Biochemist: The target is a bacterial protein, Activator of Hsp90 ATPase homologue 1/2-like C-terminal domain-containing protein.

Target sequence: MSKINKALVITHWVGATPDVLWNAYSTPELFHQFFSPEGLSIPLESVVMEFHVGGRFEFDMVFEESGEVSPNKGIILELEAPHKMVFGEPEFMGGELRSTQTFTADNGGTLIVVTQEGLPEELIDNPEVLEAFRSSFRKLGRVLNVNTENR

Starting minibinder: SDPNETPEEKRRRIVRRIRRVARAALEAAGMEDLLDEIDEAVDEVYELSRRGEDLSEVTLKIFRVLDKGGPMGFMLLAKIAILLFVKKLRKIN

Modelled complex:
Amino acid sequence: MSKINKALVITHWVGATPDVLWNAYSTPELFHQFFSPEGLSIPLESVVMEFHVGGRFEFDMVFEESGEVSPNKGIILELEAPHKMVFGEPEFMGGELRSTQTFTADNGGTLIVVTQEGLPEELIDNPEVLEAFRSSFRKLGRVLNVNTENR
Amino acid sequence: SDPNETPEEKRRRIVRRIRRVARAALEAAGMEDLLDEIDEAVDEVYELSRRGEDLSEVTLKIFRVLDKGGPMGFMLLAKIAILLFVKKLRKIN
Repeated sequence: MSKINKALVITHWVGATPDVLWNAYSTPELFHQFFSPEGLSIPLESVVMEFHVGGRFEFDMVFEESGEVSPNKGIILELEAPHKMVFGEPEFMGGELRSTQTFTADNGGTLIVVTQEGLPEELIDNPEVLEAFRSSFRKLGRVLNVNTENR
Repeated sequence: SDPNETPEEKRRRIVRRIRRVARAALEAAGMEDLLDEIDEAVDEVYELSRRGEDLSEVTLKIFRVLDKGGPMGFMLLAKIAILLFVKKLRKIN
């Protein structure tokens, strides 16, 4: 094996059902409010969601302090409602870039597992990247008015 | 995270992390021709940090170099990591 498949894996519990979370992730008017770390925002008008396999999944993140814009252009690779979404960037790094979100019912809420594959190694064991994901989940809790827990 | 780490040792460690993340992002994007430019910008981060000067413009310069690699999700993660490292540098002084 010439490459060990390393992934960034982040787990959170959210006090909403998988169906509620699926709706939040697939509705631009909700998604843009929570899918960024603290200090970043997503303008609603930048969100493109063609929510079917092969559809566009795109948005801009804006760094609030500076106004710097970071565009993100993804393609939907898999959908299994309400439990699994897979996004990728098939034109880059030989198609190995993938972000998988799974939603599993757990004790009256949902265990969300985010798996990011195809990343440079320097990003995988990065506590700052982990904290960025945690801050986004805190936004999700506020948007849905539910509890969240780091797992 | 050495409990005996001096502020200058911490600065050098954080700048090394910034360099590694920025270089790795460019290499992953196939943009090795930009490694010298990114190294120069990171050297500037070190010097400005050592002098206690503002890091906002040099951080944006790094982000502009990374943007030449295209609109890839890992570039966003790299930018986020670098921003958080810059926040740590600001606290040293």

Structural biologist: All the structures here are computed, and the binding outcomes are estimated from them rather than measured.

Biochemist: What does F74H do to the binder?

Structural biologist: Predicted affinity is about the same. Phe74, in the binder's fourth helix, rests against the target's Met93, Leu97 and Pro120. Histidine keeps Met93 and Pro120 but loses Leu97, and the binder's Ile80 leaves the target's Pro37. This nonpolar patch seems to tolerate a smaller, more polar ring. The parent sequence, meaning the best design so far, stays unchanged.

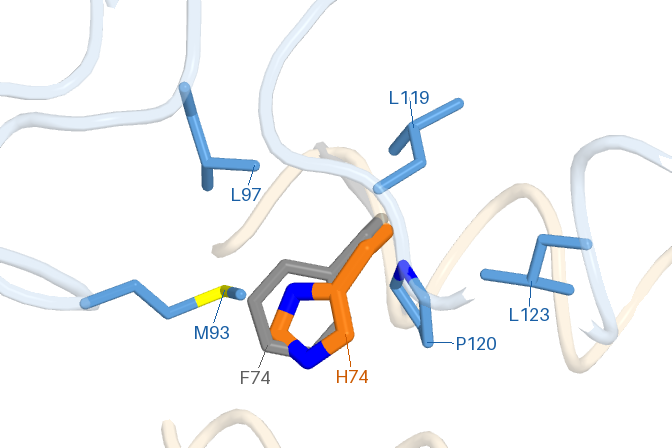
F74H beside the target's Met93, Leu97, Leu119, Pro120 and Leu123, with the old side chain gray, the new one orange and target residues blue. Dashes in these pictures mark polar contacts in a single prediction; only those that persist from model to model count as bonds in the text.

Biochemist: What about A78L, along the same helix?

Structural biologist: That lowers predicted affinity. Leucine, like alanine, only grazes the target's Leu123. The binder's Val21 gains contact with Leu123, but its Lys79 loses a salt bridge to the target's Glu68. The added bulk may unsettle neighbouring side chains, so Ala78 stays.

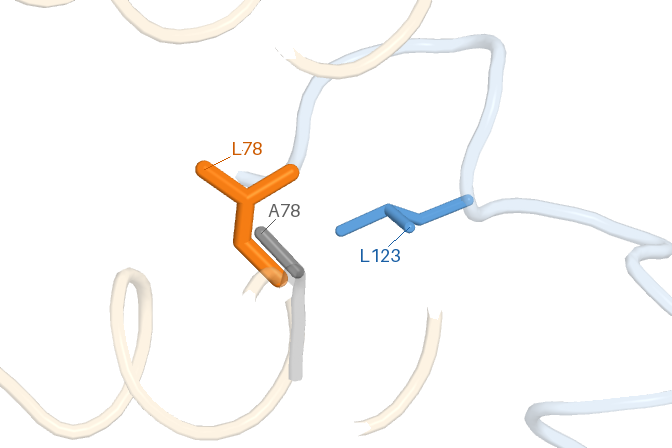
A78L with the target's Leu123.

Biochemist: And tryptophan at position 74, F74W?

Structural biologist: Predicted affinity is lower. Tryptophan keeps phenylalanine's partners and adds the target's Phe92, while the binder's Arg20 meets the target's Glu122. However, the binder's Pro71 parts from the target's own Pro71. Perhaps the larger ring displaces the adjoining binder loop. Touching more residues need not mean fitting better.

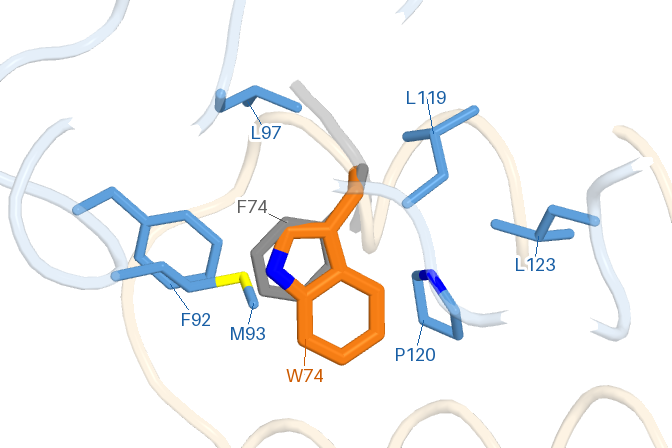
F74W among the target's Phe92, Met93, Leu97, Leu119, Pro120 and Leu123.

Biochemist: How does L76F fare?

Structural biologist: This variant has lower predicted affinity. Leu76, also in the fourth helix, lies against the target's Met61 and Phe63. Phenylalanine retains only Met61, and the bridge from the binder's Lys79 to the target's Glu68 disappears. A rigid ring probably fits this spot less well than branched leucine.

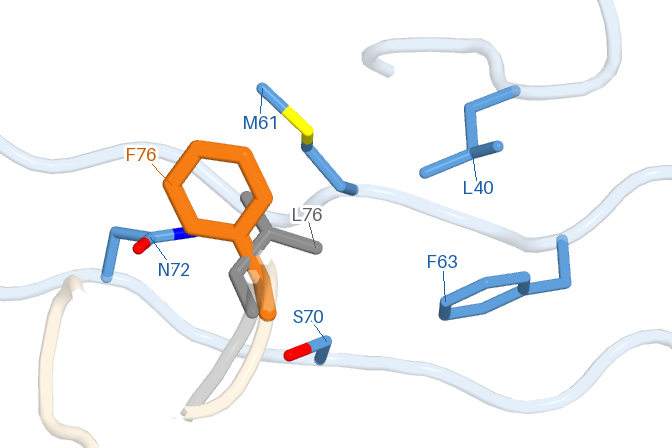
L76F with the target's Leu40, Met61, Phe63, Ser70 and Asn72.

Biochemist: What happens with F74Q?

Structural biologist: There is no clear change in predicted affinity. Glutamine gives up phenylalanine's close packing and merely brushes the target's Leu97, Leu119, Pro120 and Leu123. Meanwhile the binder's Ala24 reaches Pro120, which may compensate. The aromatic ring looks dispensable, though the replacement is not kept.

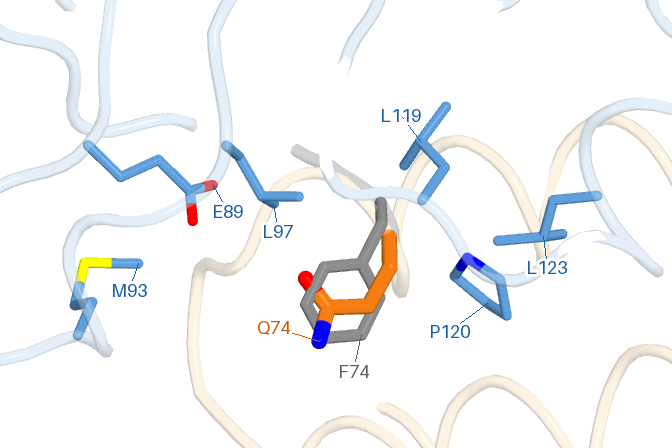
F74Q near the target's Glu89, Met93, Leu97, Leu119, Pro120 and Leu123.

Biochemist: Suppose position 76 takes a charge, with L76E.

Structural biologist: Predicted affinity falls. Glutamate still touches the target's Met61 and makes a hydrogen bond to its Asn72, but loses Phe63. That bond probably cannot repay the cost of stripping water from a carboxylate in oily surroundings. Together with L76F, this suggests that both shape and nonpolar character matter, and Leu76 remains.

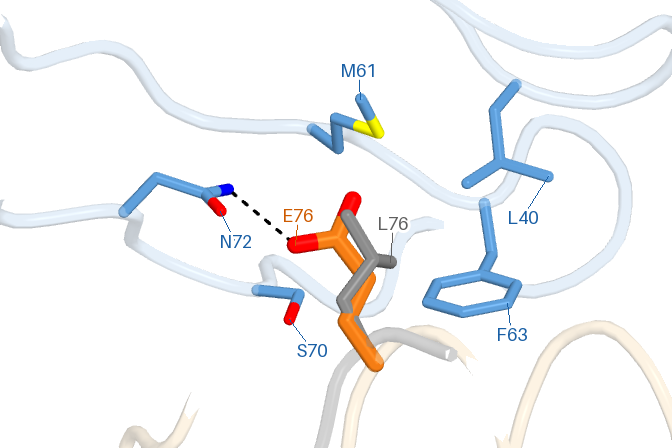
L76E with the target's Leu40, Met61, Phe63, Ser70 and Asn72.

Biochemist: R20E reverses a charge in the first helix. What follows?

Structural biologist: Predicted affinity hardly moves. Arginine and glutamate alike make only glancing contact with the target's Glu122, presumably too loose for the charge to matter much. The parent sequence keeps Arg20.

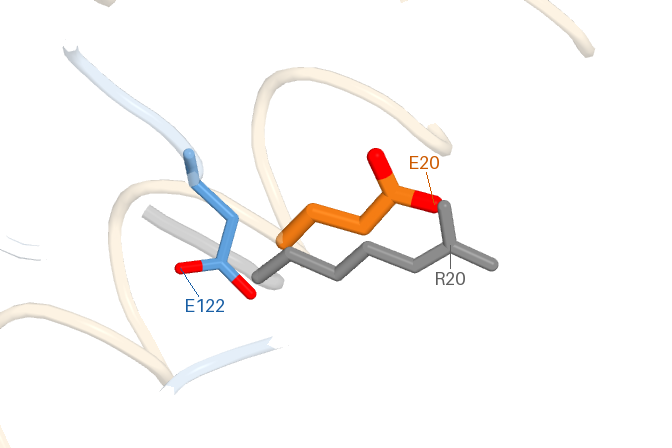
R20E near the target's Glu122.

Biochemist: What about M72S, in the loop before the fourth helix?

Structural biologist: Predicted affinity is higher. Methionine leans on the target's Phe92, and serine keeps that contact while adding a hydrogen bond to the target's Glu89. The binder's Gly73 also gains a backbone hydrogen bond to the target's Asn72, and the binder's Ala24 and Phe74 reach the target's Pro120 and Leu123, respectively. A hydroxyl suits a carboxylate partner, and the short side chain may let the loop settle closer. This variant becomes the parent sequence.

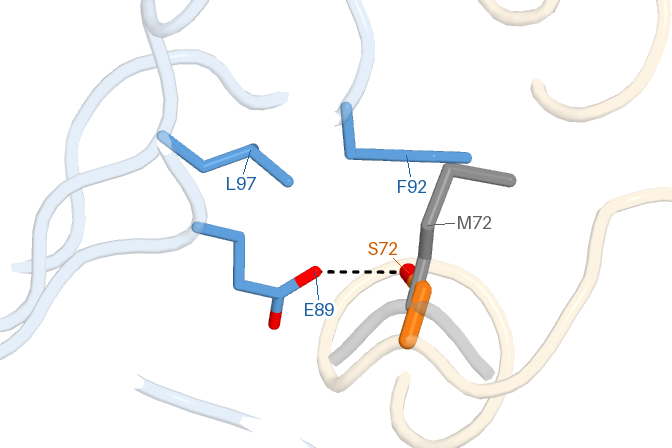
M72S with the target's Glu89, Phe92 and Leu97.

Biochemist: On that background, what does R90Q do?

Structural biologist: It leaves predicted affinity essentially level. Arg90, near the end of the fourth helix, forms a salt bridge with the target's Glu65, whereas glutamine finds no lasting partner. The bridge probably adds little, as is common for ion pairs exposed to water. Arg90 stays.

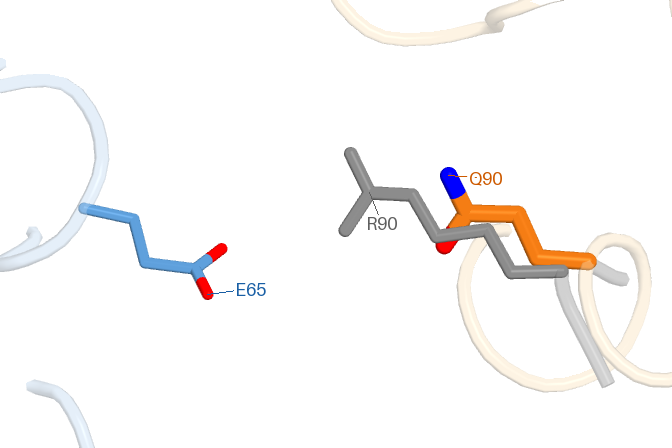
R90Q with the target's Glu65.

Biochemist: How about F74I?

Structural biologist: Here predicted affinity rises. In the parent sequence, Phe74 touches the target's Phe92, Met93, Leu97, Pro120 and Leu123. Isoleucine keeps Phe92, Leu97 and Pro120, while the binder's Leu77 takes up Leu123. The binder's Pro71 gains a backbone-to-backbone hydrogen bond with the target's Lys73, although Gly73 of the binder loses its bond to the target's Asn72.

My inference is that the site rewards a compact nonpolar group. Tryptophan may be too large, while histidine and glutamine shed bulk but add polarity, though those variants lack Ser72. Ile74 joins Ser72 in the parent sequence.

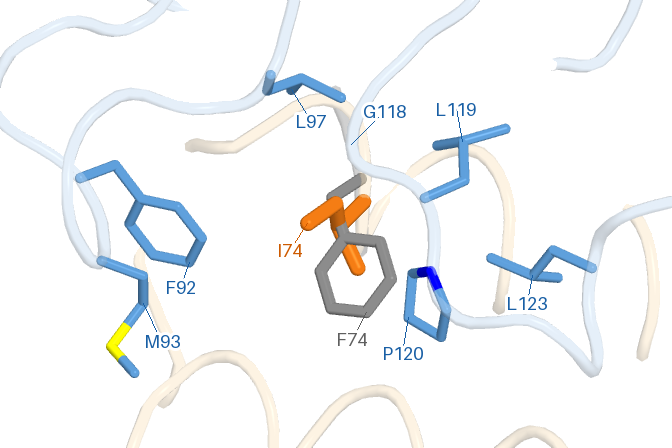
F74I among the target's Phe92, Met93, Leu97, Gly118, Leu119, Pro120 and Leu123.

Biochemist: And K79Y, in the middle of the fourth helix?

Structural biologist: Predicted affinity is much lower. Lys79 lays its chain against the target's Phe63 and donates a hydrogen bond to its Ser70. Tyrosine touches both but makes no such bond. The binder also loses Arg64's salt bridge to the target's Glu68, Pro71's backbone bond to the target's Lys73, and Val21's contact with the target's Glu122. Such scattered losses suggest that the stiff ring shifts the whole binder, where flexible lysine fits. Lys79 stays.

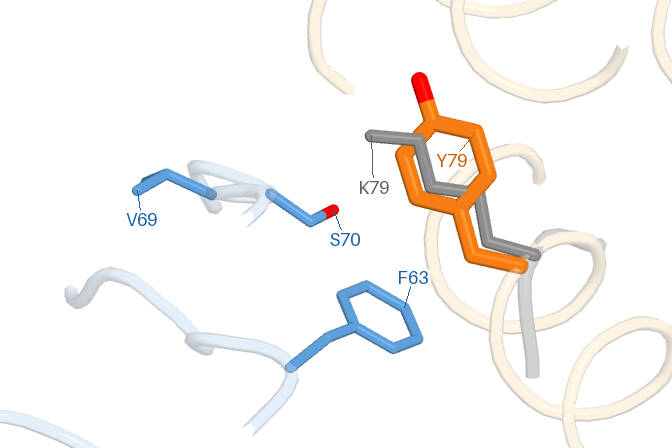
K79Y with the target's Phe63, Val69 and Ser70.

Biochemist: What does L83K give, a turn further along?

Structural biologist: Much the same predicted affinity. Leucine and lysine both contact the target's Phe63. Lysine's hydrocarbon stem can probably stand in for leucine while its charged tip stays in water. The replacement is not adopted.

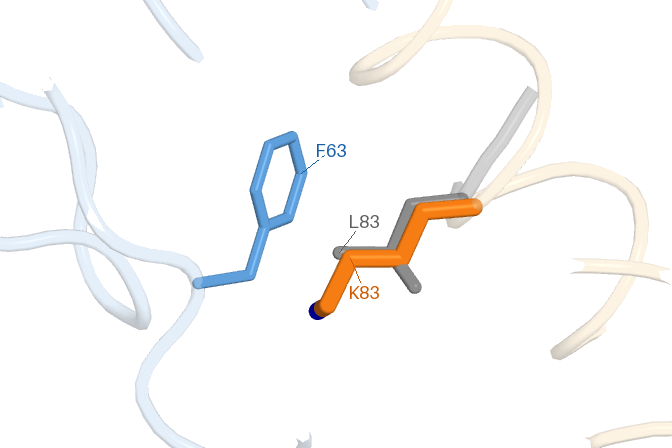
L83K with the target's Phe63.

Biochemist: What is the effect of F85M?

Structural biologist: The result is higher predicted affinity. Both side chains lie against the target's Glu128 from the fourth helix. The binder's Arg17 gains contact with the target's Pro127, while its Val21 and Lys88 lose packing against the target's Glu122 and Glu128, respectively. Flexible methionine may adapt better to this target helix, but the contacts do not clearly explain the gain. The parent sequence now carries Ser72, Ile74 and Met85.

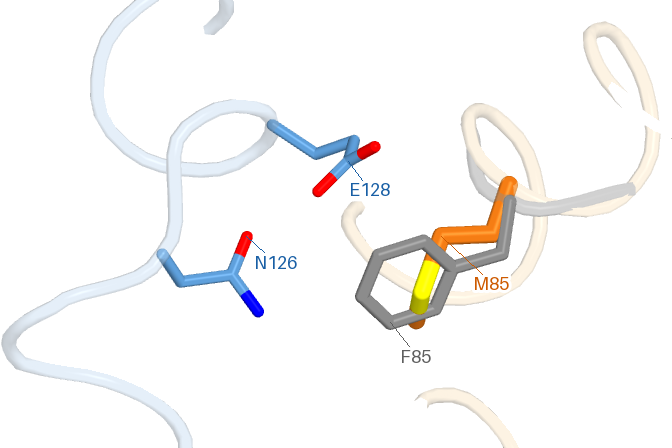
F85M with the target's Asn126 and Glu128.

Biochemist: What about V42T, in the second helix?

Structural biologist: Predicted affinity holds steady. Neither valine nor the similarly shaped threonine has a persistent contact with the target, and Val42 is retained.

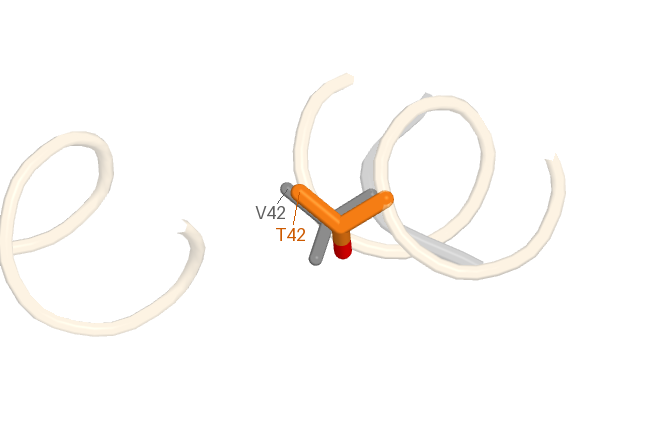
V42T, with no target residue close enough to be drawn.

Biochemist: How does L83K behave with Met85 present?

Structural biologist: Again, predicted affinity is about equal to that of the parent sequence. Lysine keeps leucine's contact with the target's Phe63 and adds its Leu40, but the binder's Arg17 leaves the target's Pro127. These changes may offset each other, and Leu83 stays.

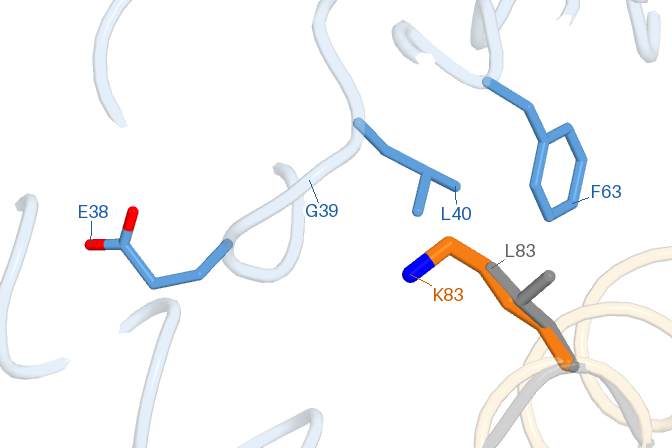
L83K with the target's Glu38, Gly39, Leu40 and Phe63.

Biochemist: And E32D, in the second helix?

Structural biologist: It makes no real difference to predicted affinity. The side chain shortens but keeps its charge, and neither version engages the target consistently. Glu32 remains.

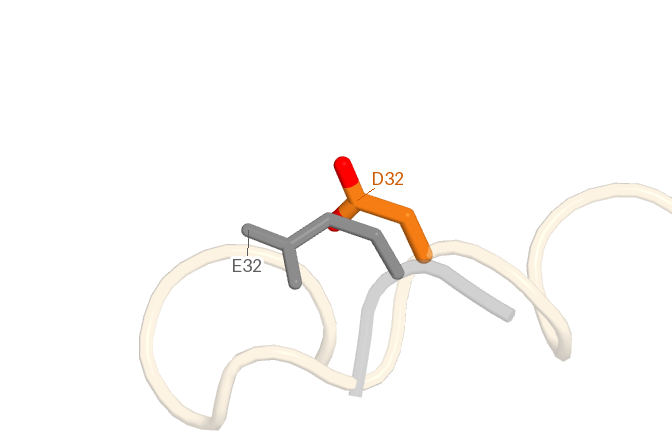
E32D, with no target residue near enough to be shown.

Biochemist: What about its neighbour, with D33E?

Structural biologist: Predicted affinity is practically unchanged. Aspartate has no stable partner on the target, and the longer glutamate finds none either, so Asp33 stays.

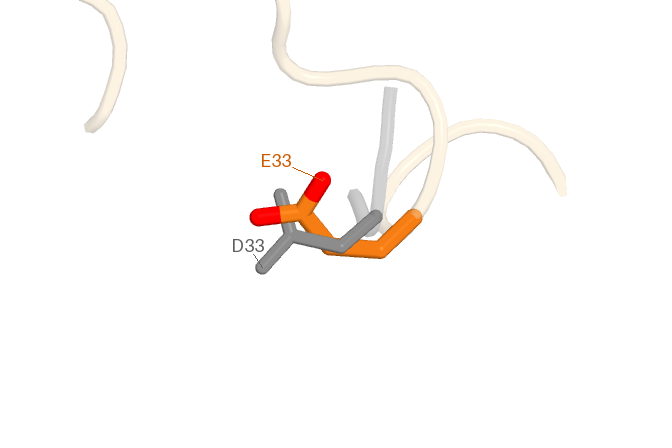
D33E, with no target residue within drawing range.

Biochemist: Which design is best overall?

Structural biologist: The one combining M72S, F74I and F85M. Its predicted affinity is much higher than the starting design's, and its interface is modelled with confidence.

Final sequence: SDPNETPEEKRRRIVRRIRRVARAALEAAGMEDLLDEIDEAVDEVYELSRRGEDLSEVTLKIFRVLDKGGPSGIMLLAKIAILLMVKKLRKIN

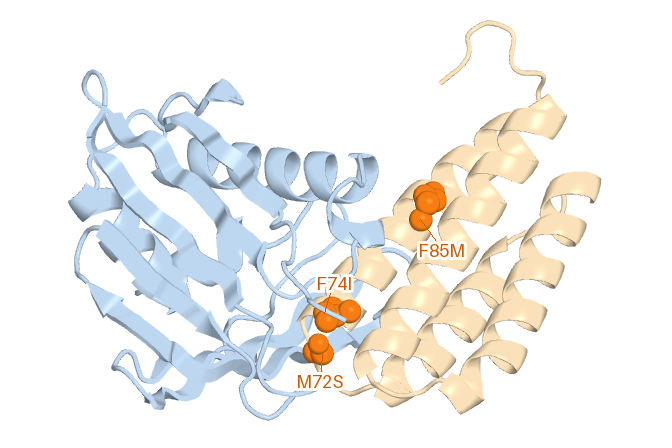
The whole final complex, with the target pale blue, the binder pale orange and the side chains that differ from the start as orange spheres.

Biochemist: So what does this target want from a binder?

Structural biologist: The predictions favor an interface carried by the binder's fourth helix and the loop before it. At position 72, they favor a small hydrogen-bond donor for the target's Glu89, which the binder's Gly73 backbone also engages. Position 74 does best with a compact nonpolar side chain against the target's Phe92, Leu97 and Pro120. Leucine suits position 76 beside the target's Met61, and lysine suits 79, spanning the target's Phe63 and Ser70. Methionine is preferred to phenylalanine at 85, by the target's Glu128, while 83 accepts leucine or lysine.

The binder's Leu77 meets the target's Leu119 and Leu123, its Ile80 meets Pro37, Leu40 and Phe63, and its Arg17 and Lys88 form salt bridges to Glu128, though no variant tests these positions. Replacements at binder positions 20, 32, 33, 42 and 90 matter little. The predictions argue against burying an acid at 76 and against crowding the fourth helix with tryptophan at 74, phenylalanine at 76, leucine at 78 or, above all, tyrosine at 79.